Side-chain edits in a nanobody against S23 ribosomal protein

The target was S23 ribosomal protein: MAGSYKDLIVWQRAIQMTLAVYKLSAAFPKDETYGLTSQIRRASVSVASNIAEGYGRGSRGEYRQFLGIARGSNCEVQTQLFIARELGYGTPGLQKDADDLSDQVGKMLHALLDKLNRPSTN

The starting nanobody, numbered sequentially rather than by an antibody scheme, was: QLQLVESGGGLVQAGGSMRLSCAASRNIVNFLLGWHRQAPGKQRELVAKIGGRLTIYADSVKGRFTISRDNTKNTVYLQMNSLKVEDTAVYYCAALDLDTIDEYWGQGTQVTVSS

Predicted complex (target, then binder):
Amino acid sequence: MAGSYKDLIVWQRAIQMTLAVYKLSAAFPKDETYGLTSQIRRASVSVASNIAEGYGRGSRGEYRQFLGIARGSNCEVQTQLFIARELGYGTPGLQKDADDLSDQVGKMLHALLDKLNRPSTN
Amino acid sequence: QLQLVESGGGLVQAGGSMRLSCAASRNIVNFLLGWHRQAPGKQRELVAKIGGRLTIYADSVKGRFTISRDNTKNTVYLQMNSLKVEDTAVYYCAALDLDTIDEYWGQGTQVTVSS
Repeated sequence: MAGSYKDLIVWQRAIQMTLAVYKLSAAFPKDETYGLTSQIRRASVSVASNIAEGYGRGSRGEYRQFLGIARGSNCEVQTQLFIARELGYGTPGLQKDADDLSDQVGKMLHALLDKLNRPSTN
Repeated sequence: QLQLVESGGGLVQAGGSMRLSCAASRNIVNFLLGWHRQAPGKQRELVAKIGGRLTIYADSVKGRFTISRDNTKNTVYLQMNSLKVEDTAVYYCAALDLDTIDEYWGQGTQVTVSS
């Protein structure tokens, strides 16, 4: 029986973040359809996707590599959330939901990568 | 916390086969699992790893050894065929928790291949 990346806590939180980003960005101006809305949604999906890709690989080094890419995408989401807030896009409640979740994902990825950067025989 | 217990080791003639088992004390779905070995006077070396779907083998065992897992039994296996005297070692089961990056090791089981 194959394992499942869906049981990984960081993946679950990244999915929650992606859903919050979609809900927030639904209220972005239509002028942003191919701008900020498209960019933030793509970045948020990339976080969960790279976590799942790392899980699918069979080595510690590849897991680390893909979690690193996920961390980069999460930084992109956080930057784009900052931009959206400064432009007044979305509601304060939806902004807070997405901010909190992206912060949690960032902290989880940082902690995992910190440990994966230590020497190991696995 | 995870406990790993190896079994199935022993004495076998060269050219023979042996199957090692590693029973885990809880669910292993989110673990990178593997077998390592240590021959007398040598450093511990990787034998095989199995992640979510991909397997990795040391060059010295490719085509002869097969790692597999049964998540419903919380067990990982190493099927060893065409055994050679140089395969003689203590074999260790190892696990990496992909949620916490904690590492776990079994106590090892001796495999001795006689000519």

All structures and binding outcomes here were computed, not measured.

The first mutant had aspartate in place of Leu32 (CDR1), tyrosine in place of Ile56 (CDR2), and, in CDR3, tryptophan in place of Leu98 and glutamate in place of Ile101. Against the target, it was predicted to perform far worse than the starting design, which remained the baseline. Originally, Leu32 lay against target Gly58, Ser59 and Arg60, Ile56 against Gly58 and Ser59, Leu98 against Tyr55 and Tyr63, and Ile101 against Leu112, Lys115 and Leu116. The mutant could not be placed reliably. Burying new charges may have been costly, but no single edit could be blamed.

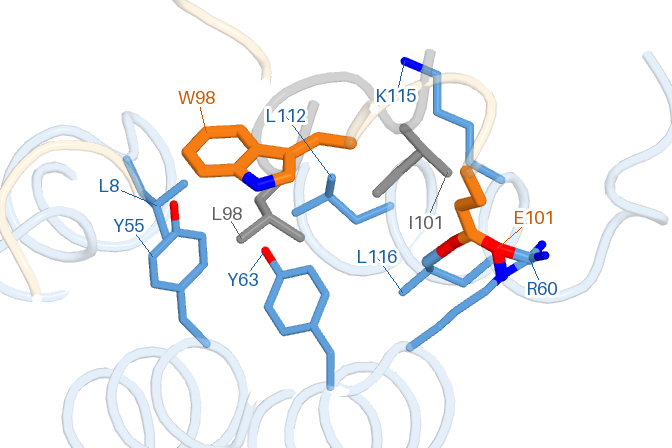
Tryptophan in place of Leu98 and glutamate in place of Ile101, with old side chains gray, new ones orange, and target residues including Tyr55, Tyr63 and Leu112 blue. Here and below, any dashes link polar atoms that lie close in one sampled model; a bond that most other predictions lack is treated as absent in the text.

With tyrosine in place of Glu103 in CDR3, the modelled nanobody seemed to bind less strongly than the baseline. The glutamate had hydrogen-bonded to target Ser120. A bulky ring might have suited that polar spot poorly, though the mutant's pose was too uncertain to tell.

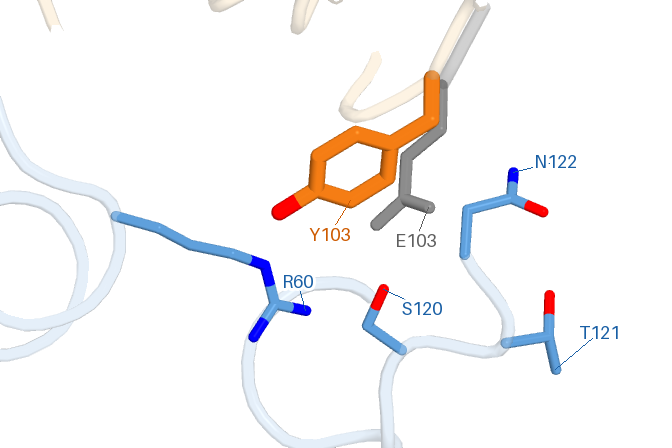
Tyrosine in place of Glu103, with target Ser120, Thr121 and Asn122.

Tyrosine in place of Ile101 made predicted binding much weaker. Target Leu112, Leu116 and the hydrocarbon stem of Lys115 had offered the isoleucine a greasy patch. No dependable pose emerged, but tyrosine was plausibly too large for it.

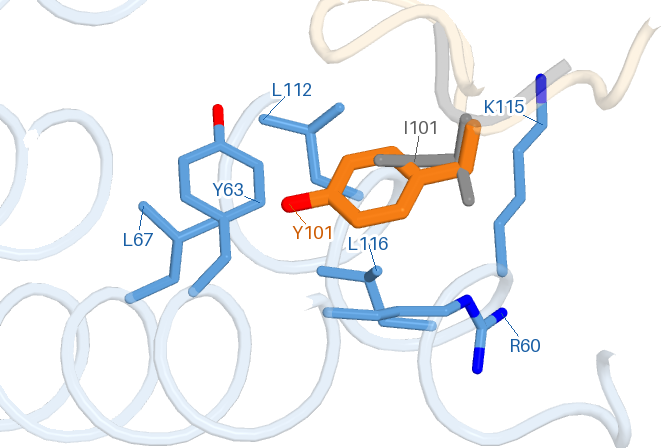
Tyrosine in place of Ile101, laid onto the earlier design's pose, with target Leu112, Lys115 and Leu116.

With asparagine in place of Ile101, the computed association deteriorated sharply, again without a clear pose. Excess bulk could hardly explain this one. More likely, a polar amide was a poor partner for the target's leucines.

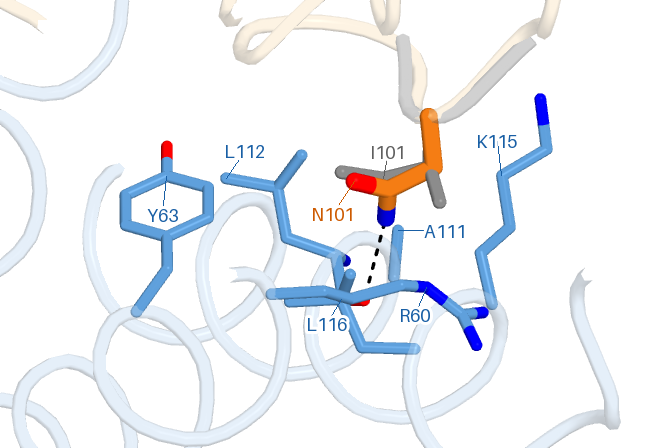
Asparagine in place of Ile101, with target Leu112, Lys115 and Leu116.

The mutant with tryptophan in place of Leu32 was predicted to perform on par with the baseline and was not kept. The ring retained target Gly58 and Ser59 and traded Arg60 for Tyr55 and Tyr63, while binder Asp102 gained a salt bridge to target Lys115. However, binder Val29 lost its hold on target Gly3 and Tyr55, and binder Lys49 its hydrogen bond to target Asn122. Gains and losses apparently cancelled.

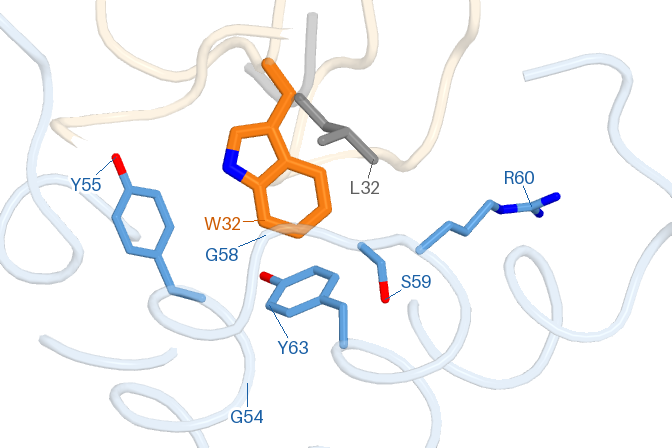
Tryptophan in place of Leu32, with target Tyr55, Gly58, Ser59 and Tyr63.

Modelled with leucine in place of Ile101, the nanobody seemed to bind less strongly than the baseline, and its placement was uncertain. Leucine matches isoleucine in size and greasiness but branches farther from the backbone. That suggested the patch around target Leu112 and Leu116 was sensitive to shape too.

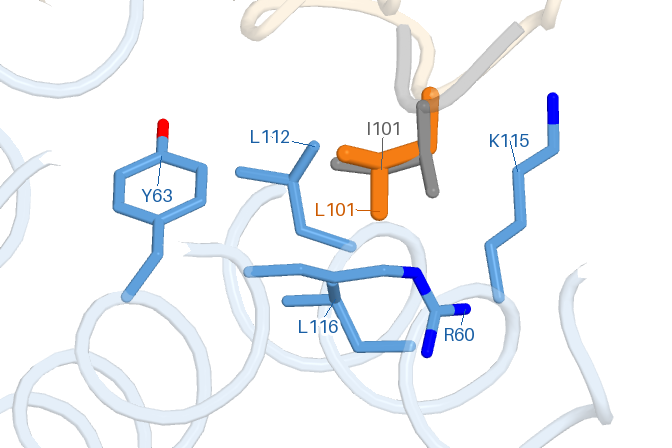
Leucine in place of Ile101, with target Leu112, Lys115 and Leu116.

Together, tyrosine in place of both Asn30 and Leu98, serine in place of Asp99 and glutamine in place of Ile101 made predicted binding much weaker. In the baseline, Asn30 of CDR1 had touched target Asp7 and Leu8, and Asp99 of CDR3 had hydrogen-bonded to the backbone of target Ile9. The mutant gave no trustworthy pose. Losing Ile101 might have been enough, judging from the single edits there, but the effects could not be separated.

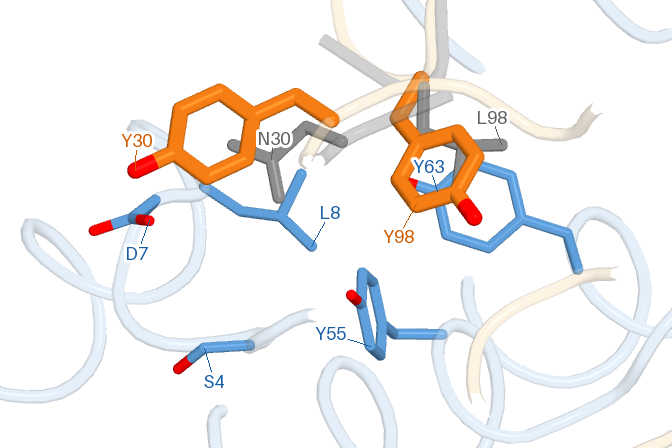
Tyrosine in place of both Leu98 and Asn30, laid onto the earlier design's pose, with target Asp7, Leu8, Tyr55 and Tyr63.

With phenylalanine in place of Leu98, the modelled association seemed to hold. The ring still rested on target Tyr55 and Tyr63 and also reached Gly58, and the backbone hydrogen bond to Tyr63 survived. Binder Asn30 gained a hydrogen bond to target Tyr55, while binder Ile56 lost target Ser59. The site appeared to accept a ring without rewarding it, and leucine stayed.

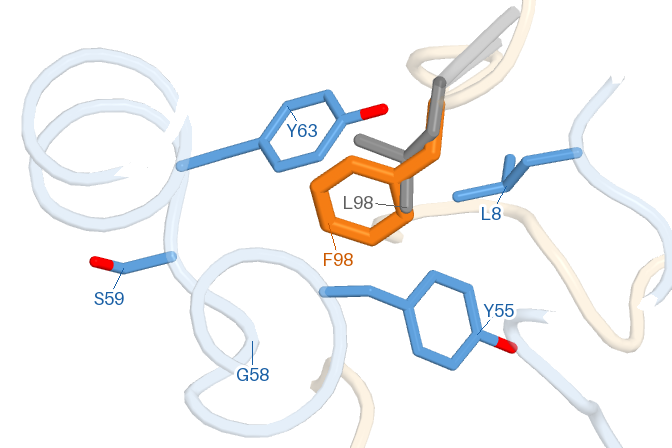
Phenylalanine in place of Leu98, with target Tyr55, Gly58 and Tyr63.

The next mutant had threonine in place of Val29, tyrosine in place of Asn30, leucine in place of Gly52 and tyrosine in place of Leu54. It was predicted to perform worse than the baseline. The CDR1 pair had contacted the target's N-terminal stretch, while in CDR2 Gly52 had grazed target Tyr55 and Arg57 and Leu54 had leaned on Arg57. Crowding was possible, but without a reliable pose the cause stayed open.

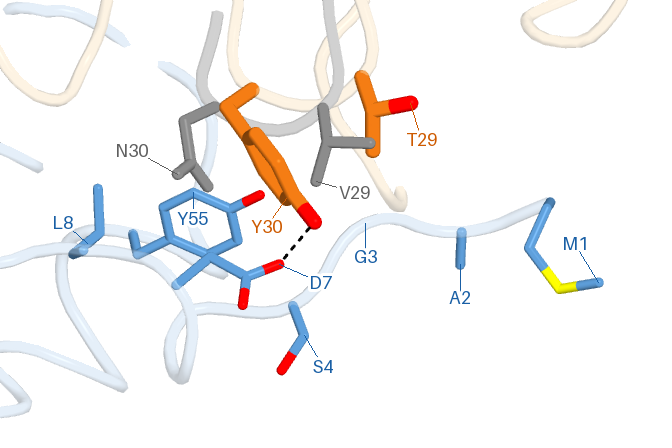
Tyrosine in place of Asn30 and threonine in place of Val29, with target Gly3, Asp7, Leu8 and Tyr55.

With leucine in place of Ala94, at the base of CDR3, the modelled nanobody seemed to bind more strongly, and it became the baseline. Alanine had only brushed the target's terminal Asn122, whereas leucine settled against it. Binder Val29 also picked up target Ser4. The longer side chain may have filled a gap beside the target's tail.

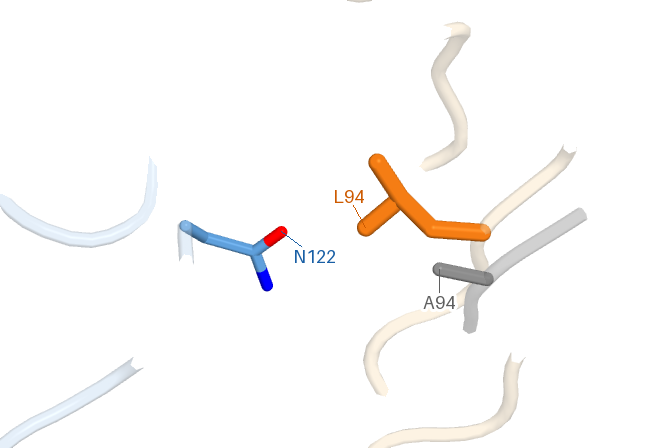
Leucine in place of Ala94, with target Asn122.

Aspartate in place of Glu103 made essentially no difference to predicted binding and was set aside. In this baseline, glutamate hydrogen-bonded to target Ser120, Thr121 and Asn122, while the shorter aspartate hardly reached Ser120. Those bonds to a presumably mobile tail seemed to be worth little.

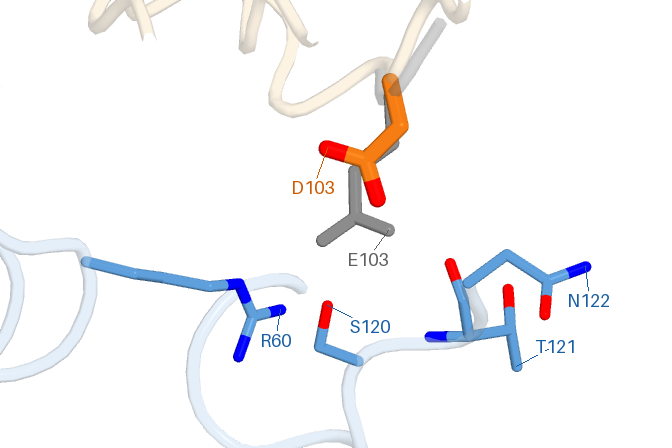
Aspartate in place of Glu103, with target Ser120, Thr121 and Asn122.

With isoleucine in place of Asn30, the computed association improved greatly, giving a new baseline. Both side chains sat against target Asp7 and Leu8, but binder Val29 now also touched Asp7, and binder Asp99 closed in on target Ile9. A branched hydrocarbon probably suited Leu8 better than an amide, which has to shed water to be buried.

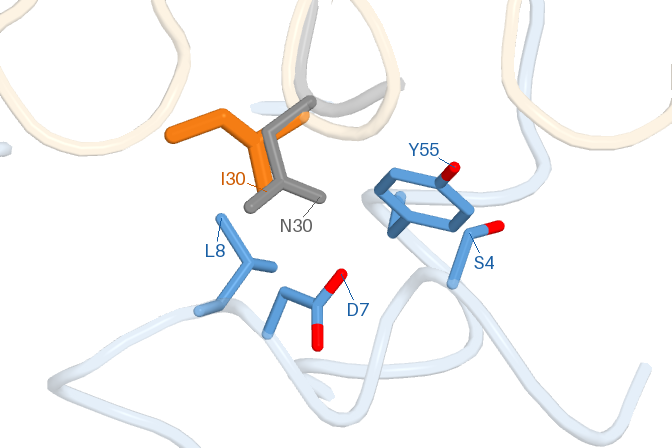
Isoleucine in place of Asn30, with target Asp7 and Leu8.

Aspartate in place of Glu103 was then tried on this background, and the mutant was predicted to perform on par with the baseline. The hydrogen bond moved from target Ser120 to Asn122, and binder Leu94 regained contact with Asn122. Either acid seemed able to find a partner in the tail, and the baseline was unchanged.

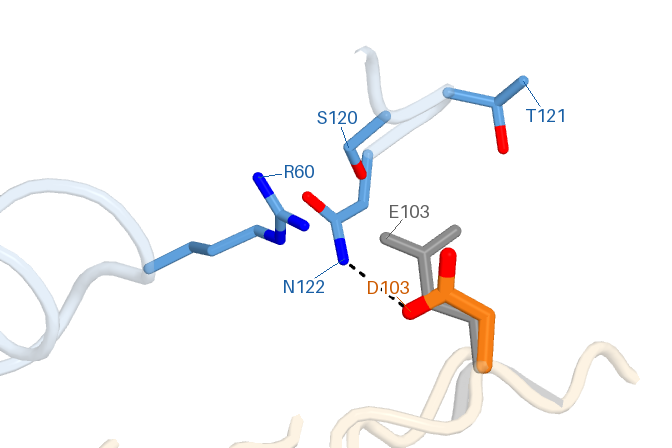
Aspartate in place of Glu103, with target Arg60, Ser120 and Asn122.

Next came threonine in place of Val29, proline in place of Gly52, alanine in place of Leu54 and asparagine in place of Asp99. As modelled, this mutant seemed to bind less strongly than the baseline. Thr29 kept its backbone bond to target Tyr55, and Asn99 added a hydrogen bond to target Asp7. In CDR2, however, residues 52 to 54 lost their backbone pairing with target Tyr55 and Gly56, and binder Arg53 lost a salt bridge to target Glu53. Proline, being rigid and lacking a backbone NH, was a reasonable suspect, though it was not tested alone.

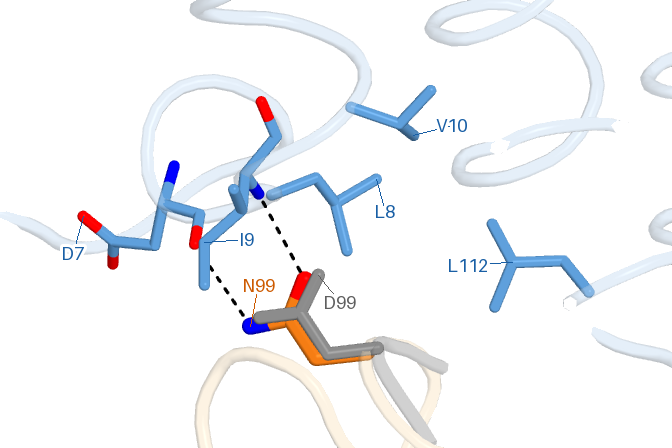
Asparagine in place of Asp99, with target Asp7, Leu8 and Ile9.

Alanine in place of both Thr55 and Leu94, asparagine in place of Asp99 and aspartate in place of Glu103 together made predicted binding stronger, and all were carried forward. Asn99 hydrogen-bonded to the backbone of target Asp7 as well as Ile9, consistent with an amide donating where a carboxylate only accepts. Asp103 bonded to target Ser120 and Asn122, and binder Lys49 and Ala95 also gained bonds to Asn122. Neither Thr55 nor Leu94 had steadily touched the target in the preceding baseline, and of their replacements only Ala94 grazed it. The richer polar network may have helped, but no one edit could take the credit.

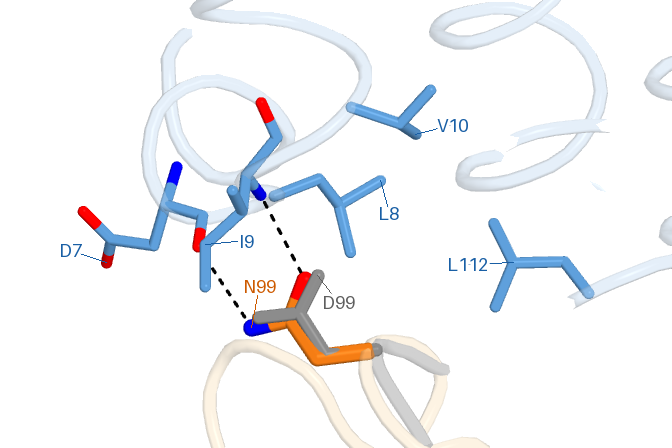
Asparagine in place of Asp99, with target Asp7, Leu8, Ile9 and Val10.

With valine in place of Gly52, the modelled association deteriorated severely. Valine touched target Tyr55, but glycine's backbone hydrogen bond to it was gone. Binder Arg53 also let go of target Gly56, and binder Lys49 lost its bond to target Asn122. A side chain here apparently kept the two backbones apart.

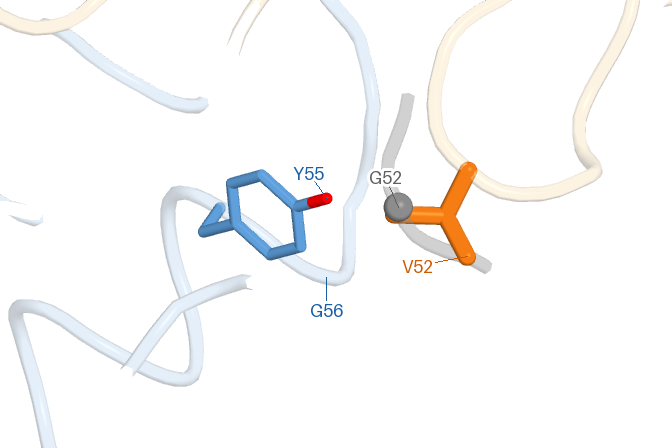
Valine in place of Gly52, with target Tyr55 and Gly56.

The mutant with glutamate in place of Gly52 was predicted to perform far worse than the baseline. The backbone bond to target Tyr55 again gave way to simple contact, and binder Arg53 and Leu54 lost their bonds to target Gly56. Since greasy and charged replacements fared alike, the likely requirement was glycine's small size or backbone freedom.

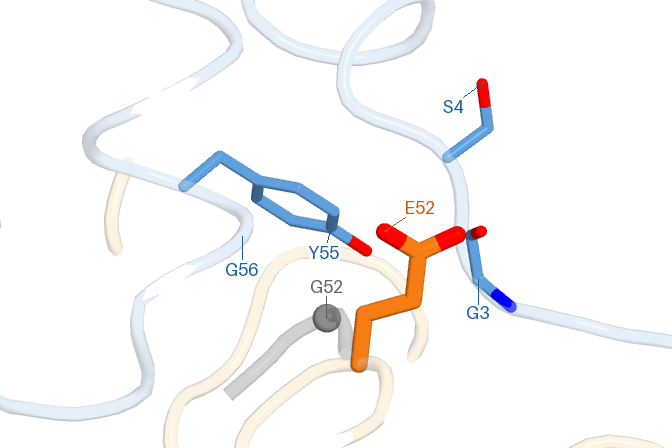
Glutamate in place of Gly52, with target Tyr55 and Gly56.

With tyrosine in place of Asn99, the modelled nanobody seemed to bind much less strongly. The ring still touched target Ile9 but gave up Leu8 and the hydrogen bonds to the Asp7 and Ile9 backbone. That exposed main chain appeared to need a short polar partner.

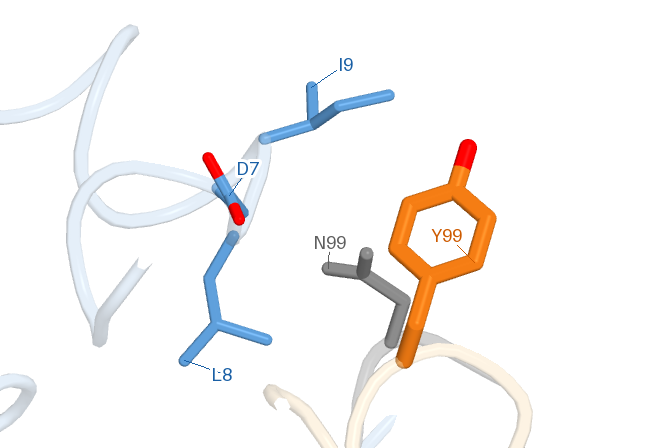
Tyrosine in place of Asn99, with target Asp7, Leu8 and Ile9.

Phenylalanine in place of Val29, leucine in place of Ala94, tryptophan in place of Leu98 and threonine in place of Asp103 made predicted binding much weaker. Phe29 spread over target Met1 to Gly3, and Trp98 added target Gly58 to Arg60. Yet Leu94 and Thr103 had little hold on the target's tail, and binder Gly52 and Leu54 lost their backbone bonds to target Tyr55 and Gly56. The larger rings may have pushed CDR2 out of position, though the edits were not separated.

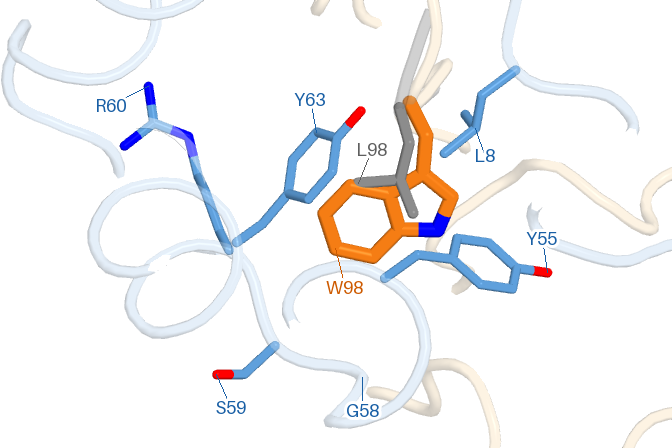
Tryptophan in place of Leu98, with target Tyr55, Gly58, Arg60 and Tyr63.

The best design overall, predicted to bind far better than the start, had isoleucine in place of Asn30, alanine in place of Thr55, asparagine in place of Asp99 and aspartate in place of Glu103, with position 94 back at alanine.

Its sequence was: QLQLVESGGGLVQAGGSMRLSCAASRNIVIFLLGWHRQAPGKQRELVAKIGGRLAIYADSVKGRFTISRDNTKNTVYLQMNSLKVEDTAVYYCAALDLNTIDDYWGQGTQVTVSS

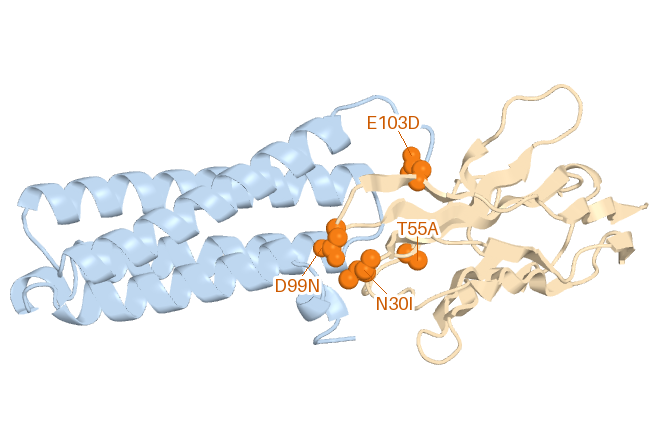
The whole final complex, target pale blue and binder pale orange, with side chains that differ from the start as orange spheres.

The predictions favored a binder with isoleucine at position 30, against target Asp7 and Leu8, and at 101, against target Leu112, Lys115 and Leu116. They also favored glycine at 52, where CDR2 paired with the backbone of target Tyr55 and Gly56, and a short polar residue such as asparagine at 99, facing the backbone of target Asp7 and Ile9. Leucine sufficed at binder positions 32 and 98, and either acid served at 103 beside the target's tail. They argued against replacing Ile101, even with leucine, adding a side chain at 52, putting tyrosine at 99 or 103, or gaining bulky contacts at the expense of backbone hydrogen bonds.